The target is Thoeris anti-defense 2-like domain-containing protein.

Target sequence: MNYGQAIEGMKRGGAARRTVGSLVRIVERGTPLEYIEIVEAGVGRKPYVPTVADQLAEDWQIAQAPVKVVAA

Starting antibody Fv, with heavy (HC) and light (LC) chains each numbered sequentially: VH: QVQLVQSGGGLVQPGGSLRVSCAASGFSIGDYVLDWVRQAPGKGFEWVGRSRSKKYNFTTEYAASVRGRFTISRHTSEDLLYLELNTVKTEDTAVYFCARLPDPGDLFSPVLNLLDIWGQGTMVTVSS VL: DIQMTQSPSSVSASVGDRVIITCRASQGIEEDLAWYQQKPGRAPRLLIYDASYLQSGVPSRFSGRGSGTEFTLTINSLQPEDFATYYCQQHYDTKNTFGGGTKVEIK

Backbone model:
């Protein structure tokens, strides 16, 4: 999917990534602190600043978090 | 099959030096952040240090207990990670594990410090 | 640093028992908690991440729950291969901190 489709999917509660890339998601939804966060393993969480390559890319994927398994 | 295979270790005197190695197979080590974690006999785990991925120029970070004495390095073309223990103390006696941090994008989860694959461990004994 | 406290330190149990292990964080960590299993002389195995998500290949008798500062690992119907030491670990910040472990022993 393209960048715009990834943005719309995140507005619906999903998380997004490119084929090779870290996870991005909307955090603090519905608050004044709302922003798009990128998560980098072993580095931290920070505001996502898209590159031109990100904005033009069509290899975006979006999904919900993995399904939780809770004991009955 | 994705795995980490360790080698090196053994007996070293206080103040001495030793190298522990960690070899990746089934994935490119340069794409992943890797940690060293140690376990003293009969004890829990202590984080030792981190080597970040190629995206972050393989920068390193160390626990305060080992900073200035231990060095993490890579031989990325051969999928190797090293831990060099220098100026060792008896309290450095432990099994040393290398472990991989998964990419948050691969799990669709905002994990920062998950350890999904562990090496088999390498015993280092510091004794006179 | 975020300190992790496990309880109990050990438990004796029989095959078929339900075992509950507790982990407490010194500050809120949302759901950013993992559980590992370690058998003697072996490397740890990841069981659960994000408090409740089972790692691929982990039996469904393992489950996790919790949020904030209080977390549990439950083993329903303990099997012979489940006698091991279990560790919690927070993955909320960039520093790895582990619980002290809980040894599950045969009664």

All structures and effects on binding described here are model predictions, with no laboratory measurement behind them.

## Round 1

HC L101V/D103E/F108I sends computed binding sharply down against the starting design, the initial baseline. In that baseline, HC F108 lies against target A15, R17, L23 and A63, HC L101 meets target A41, and HC D103 only grazes the surface. The variant has no reliable pose. Smaller, β-branched side chains may cover these patches poorly, but the substitutions cannot be judged separately.

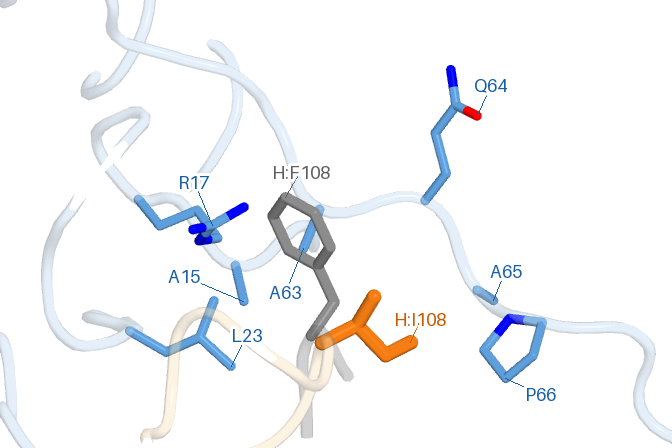
HC F108I near target A15, R17, L23 and A63, with the old side chain gray, the new one orange and target residues blue. In every panel, a dashed line is a polar contact in that particular model; the discussion ignores those that don't recur across predictions.

## Round 2

HC Y56N/S109L/P110L comes out far behind in the prediction, with no dependable placement. HC Y56 hydrogen-bonds to target E40 and K46 and covers V43, a reach that asparagine lacks. HC P110 rests on target R25 and V39, and leucine would relax its constraint on CDR-H3 while adding bulk beside the enlarged HC 109.

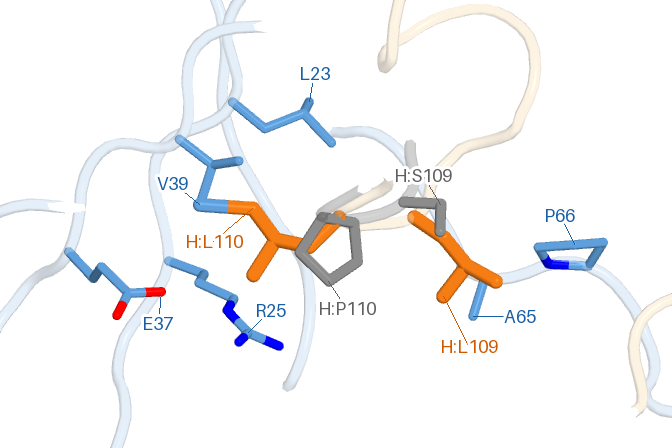
HC P110L/S109L beside target L23, R25, E37 and V39.

## Round 3

With HC L34M/G105D and LC Y53K, computed binding goes down steeply and the pose is unresolved. In the baseline, HC G105 forms a backbone hydrogen bond to target R17, LC Y53 leans on target K68, and HC L34 makes no lasting contact. Aspartate could in principle pair with the arginine, so these contacts offer no clear explanation.

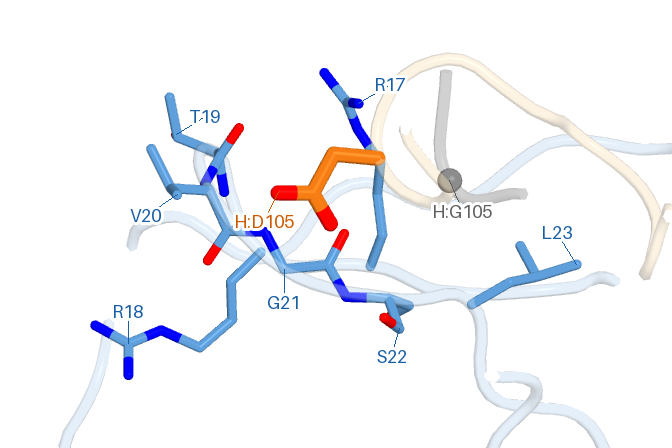
HC G105D, overlaid on the baseline pose, near target R17 through L23.

## Round 4

HC F108L/P110L with LC T94D falls far behind in the prediction and cannot be placed with confidence. The variant removes the aromatic ring beside target L23 and A63 and the proline over target V39. It also puts a charge where LC T94 touches the nonpolar target V43, which could carry a desolvation cost.

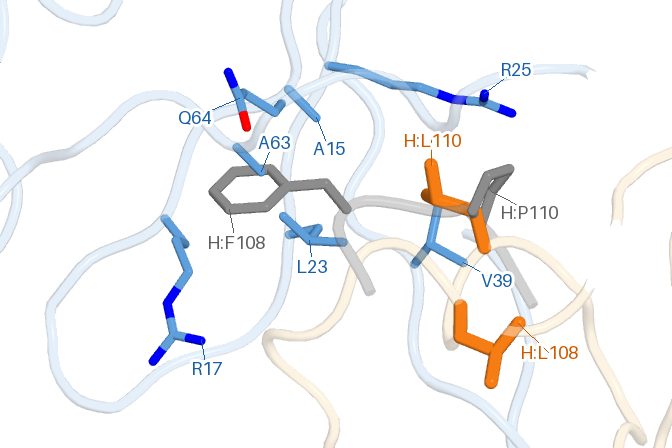
HC P110L/F108L among target A15, R17, L23, R25, V39 and A63.

## Round 5

Computed binding goes down heavily for HC P104K with LC D32N/Y53F, leaving no trustworthy pose. HC P104 sits on target V39 and A41, a nonpolar patch probably ill suited to lysine. LC D32N removes the charge that pairs with target R45, while LC Y53F drops only a hydroxyl near target K68.

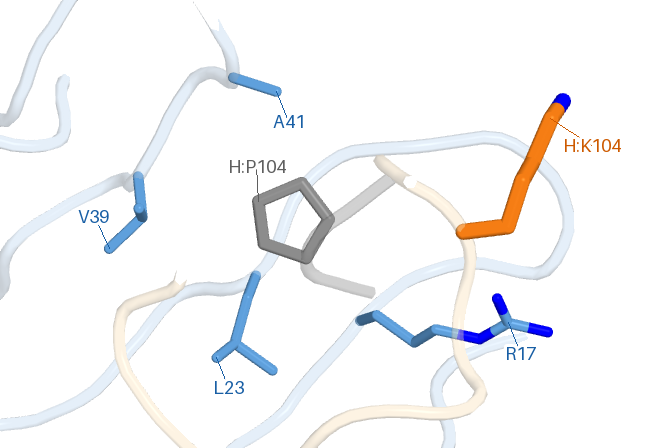
HC P104K, overlaid on the baseline pose, near target R17, L23, V39 and A41.

## Round 6

HC G105K/F108W with LC Y53N comes out behind in the prediction. HC W108 contacts target R17, Q61, I62 and A63, giving up A15 and L23. HC K105 merely brushes target R17 and T19, without the former backbone hydrogen bond, and LC N53 loses target K68. HC P104 slips from target V39 and A41 toward S22, and the HC D106 salt bridge to target R17 disappears. Lysine beside that arginine may unsettle the loop.

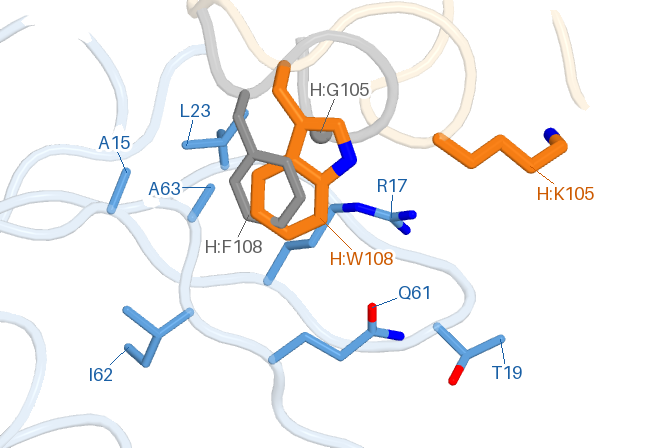
HC F108W/G105K around target R17, T19, Q61, I62 and A63.

## Round 7

HC P104F/D106Y with LC L54V takes computed binding far down, and no convincing pose emerges. Phenylalanine keeps HC 104 hydrophobic but may be too bulky against target V39 and A41. Tyrosine cannot reproduce the HC D106 salt bridge with target R17. LC L54 has no persistent target contact in this baseline.

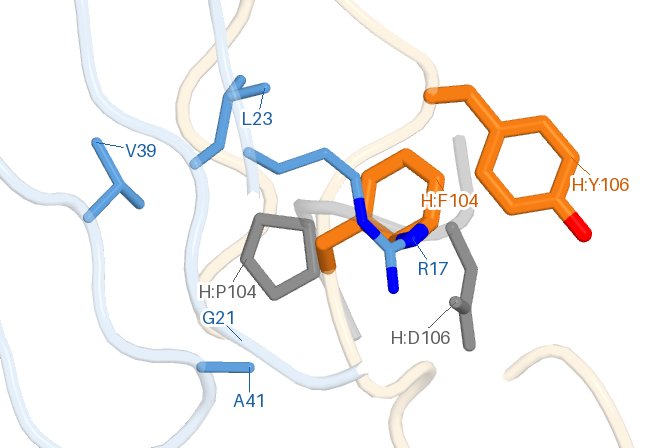
HC P104F/D106Y near target R17, L23, V39 and A41.

## Round 8

The prediction puts HC V33L/P104A with LC T94R far behind, with its placement uncertain. Alanine offers target V39 and A41 less surface than proline and holds the loop less rigidly. The other substitutions add bulk, at HC 33 on the edge of target A41 and G42, and at LC 94 against target V43. Either could crowd this turn.

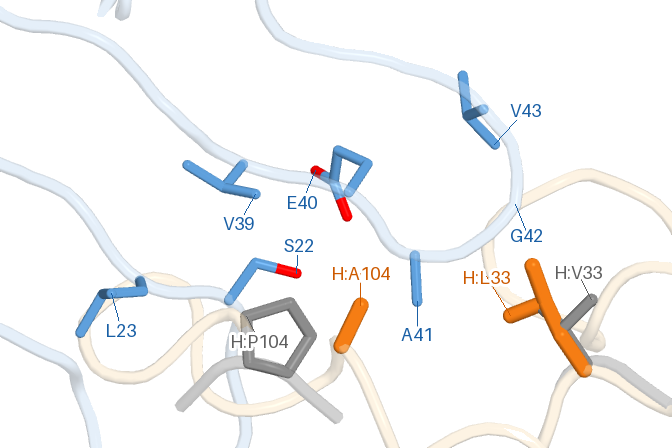
HC P104A/V33L, overlaid on the baseline pose, beside target V39 through V43.

## Round 9

For HC K55G/L101F/D106S, computed binding goes down sharply and the model settles on no pose. The variant removes the charges that link HC K55 to target E40 and HC D106 to target R17. It also places a larger ring where HC L101 meets target A41. Lost charge pairing and crowding are both plausible causes.

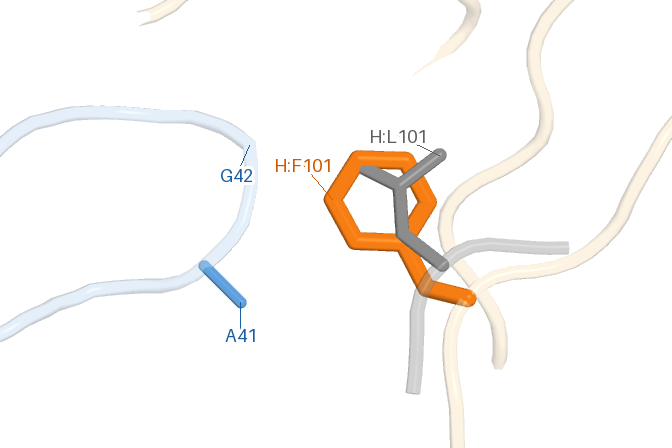
HC L101F next to target A41 and G42.

## Round 10

HC G105W/F108W/L112A comes out ahead in the prediction and becomes the baseline. The pose shifts. Where glycine offered a backbone hydrogen bond, HC W105 now spreads across target A15, A16, R17, L23 and Q61 through A63, taking over the site of HC F108. HC W108 extends onto target G14 and Q64 through P66, with hydrogen bonds involving backbone to R25 and K68.

HC A112 gives up leucine's packing on target V39, G44 and R45, and the HC D106 salt bridge is lost again. The broad aromatic coverage probably outweighs these losses. Since HC F108W also appears in round 6, its effect seems to depend on the accompanying substitutions.

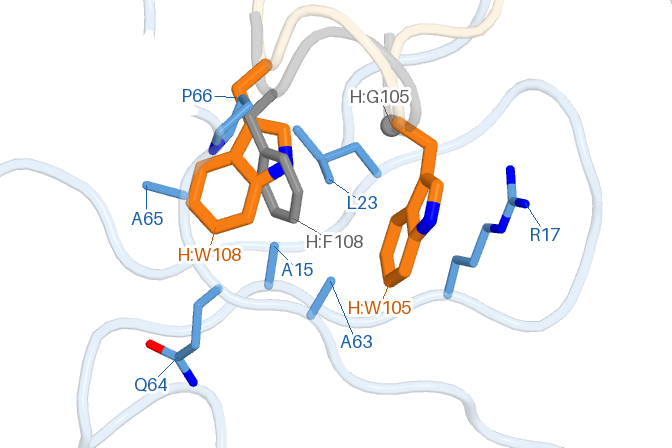
HC F108W/G105W near target A15, R17, L23 and A63 through P66, with the old binder overlaid on the new pose.

## Round 11

HC S28T/P110R/N113V brings computed binding down. Where proline touched target R45, HC R110 adds a salt bridge to E37 and packing on R25 and V27, but lies close to the positive charges of both R25 and R45. HC K55 trades its salt bridge with target E40 for a hydrogen bond to S22. HC T28 stays clear of the target and HC V113 only skims target G42. Repulsion and the lost charge pair may offset the gain.

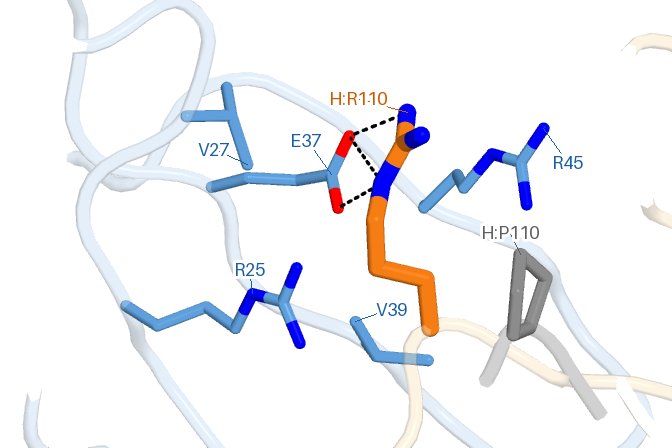
HC P110R among target R25, V27, E37, V39 and R45.

## Round 12

Computed binding goes up with HC P102A/P110R and LC S56L, and all are carried into the new baseline. HC R110 again pairs with target E37 and packs along R45, but now avoids close approach to R25. HC A112 gains a backbone hydrogen bond to target G42 as HC V111 loses one. HC A102, like the proline, hardly reaches target A41, and LC 56 remains out of contact. Removing that proline may let the loop seat the arginine better, though no variant tests this alone.

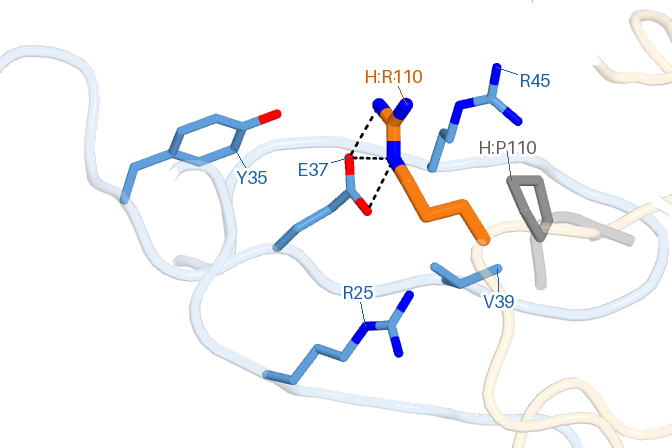
HC P110R beside target R25, Y35, E37 and R45.

## Round 13

HC L101S/P104E/R110Y comes out far behind in the prediction and lacks a credible pose. HC P104 now nestles among target G21, S22, L23, V39 and A41, where glutamate would probably bury an unpaired charge. Tyrosine at HC 110 forfeits the salt bridge to target E37. HC L101 is only marginally in contact by this stage.

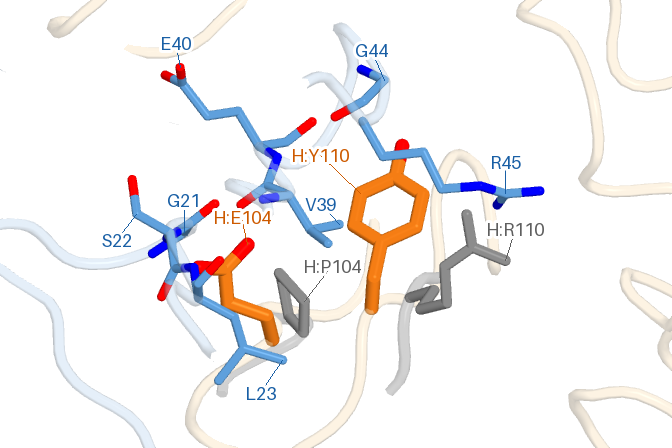
HC R110Y/P104E, overlaid on the baseline pose, near target G21, S22, L23, V39 and R45.

## Round 14

HC Y32V/R110Y with LC Y92W drives computed binding steeply down. HC Y110 packs against target R25 and R45 but lacks the E37 salt bridge and the backbone hydrogen bond to R45. HC V32 no longer reaches target V20, and LC W92 loses the tyrosine's faint contact with target R45. HC D103 and P104 also release target G21, suggesting that this edge of the interface loosens.

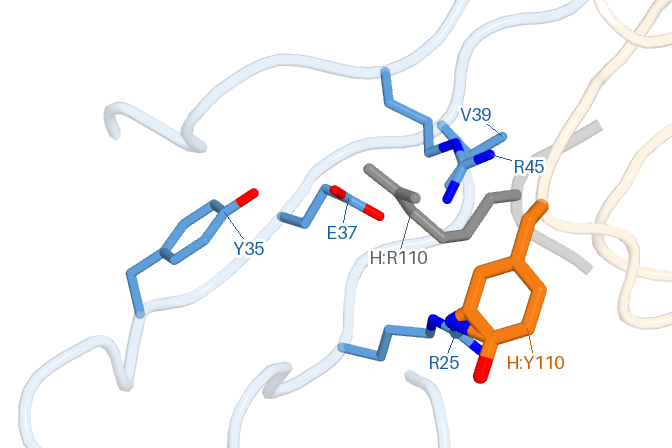
HC R110Y near target R25, Y35, E37 and R45.

## Round 15

HC W108F/R110P with LC Y53K comes out about level in the prediction, and the baseline stands. HC F108 covers the same target residues as tryptophan, G14, A15 and A63 through P66, without its hydrogen bonds. HC P110 rests on target R25 and R45 with no salt bridge, and LC K53 lets go of target K68 and V70. These lost interactions appear dispensable together, perhaps because the aromatic packing largely survives.

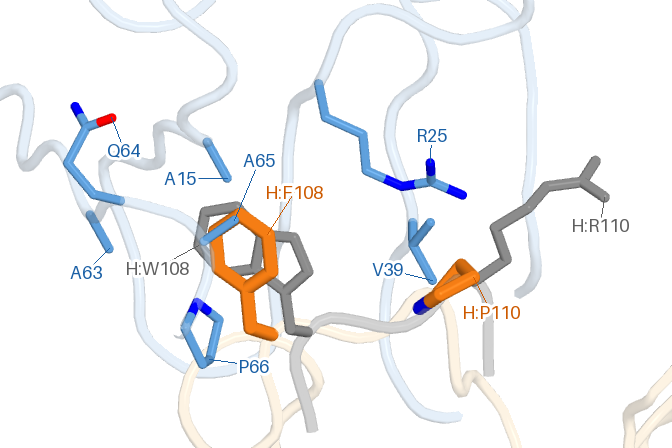
HC W108F/R110P around target A15, R25, V39 and A63 through P66.

## Round 16

With HC P104N/L107Q/V111R, computed binding goes far down and no reliable pose remains. Asparagine puts a polar group where HC P104 meets target L23, V39 and A41. HC L107 engages target K68 through its backbone, which glutamine could preserve. HC V111R adds a long, charged side chain at the edge of target V39, where it may fit poorly.

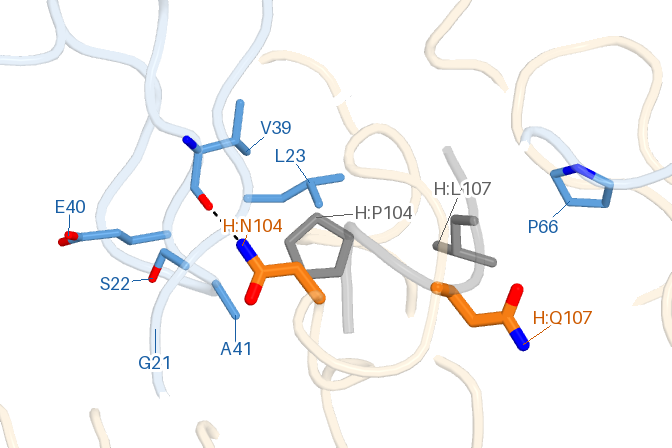
HC P104N/L107Q near target G21, S22, L23, V39, A41 and P66.

## What the predictions favor

The best design is that of round 12, carrying HC P102A/G105W/F108W/P110R/L112A and LC S56L. It has a confidently modelled interface and comes out far ahead of the start in the prediction.

Final sequence: VH: QVQLVQSGGGLVQPGGSLRVSCAASGFSIGDYVLDWVRQAPGKGFEWVGRSRSKKYNFTTEYAASVRGRFTISRHTSEDLLYLELNTVKTEDTAVYFCARLADPWDLWSRVANLLDIWGQGTMVTVSS VL: DIQMTQSPSSVSASVGDRVIITCRASQGIEEDLAWYQQKPGRAPRLLIYDASYLQLGVPSRFSGRGSGTEFTLTINSLQPEDFATYYCQQHYDTKNTFGGGTKVEIK

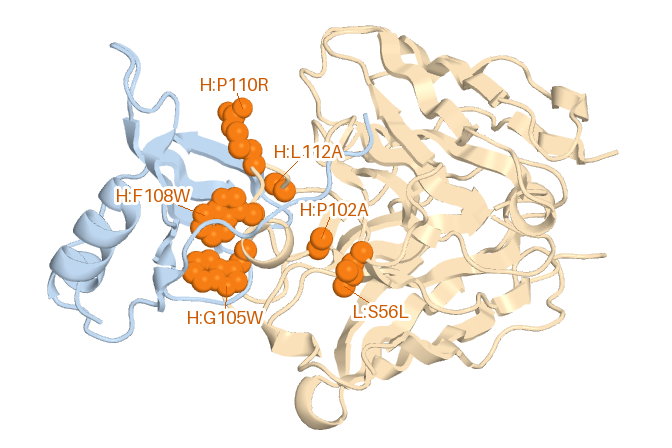
The final complex, with the target pale blue, the binder pale orange and side chains that differ from the start as orange spheres.

The predictions favor a CDR-H3 that lays aromatic rings across the target: tryptophan at HC 105 over target A15 through R17, L23 and Q61 through A63, and tryptophan or phenylalanine at HC 108 over target A63 through P66. Proline suits HC 104, against target L23, V39 and A41; every variant replacing it falls far behind, although each carries other substitutions too. HC 110 accommodates proline, or arginine that reaches target E37 while staying clear of R25.

Around this core, the best design holds target E40 with HC K55 and Y56, the G42 backbone with HC R50, R52 and A112, and V20 with HC D31 and Y32. Acidic HC D103 meets target R17, and LC E30 and D32 meet target R45. The LC S52 and L54 backbones pair with target A71 and V69.

With the same caution about combined substitutions, the predictions argue against charged residues at HC 105, aliphatic residues at HC 108, leucine or tyrosine at HC 110, and any replacement of the proline at HC 104.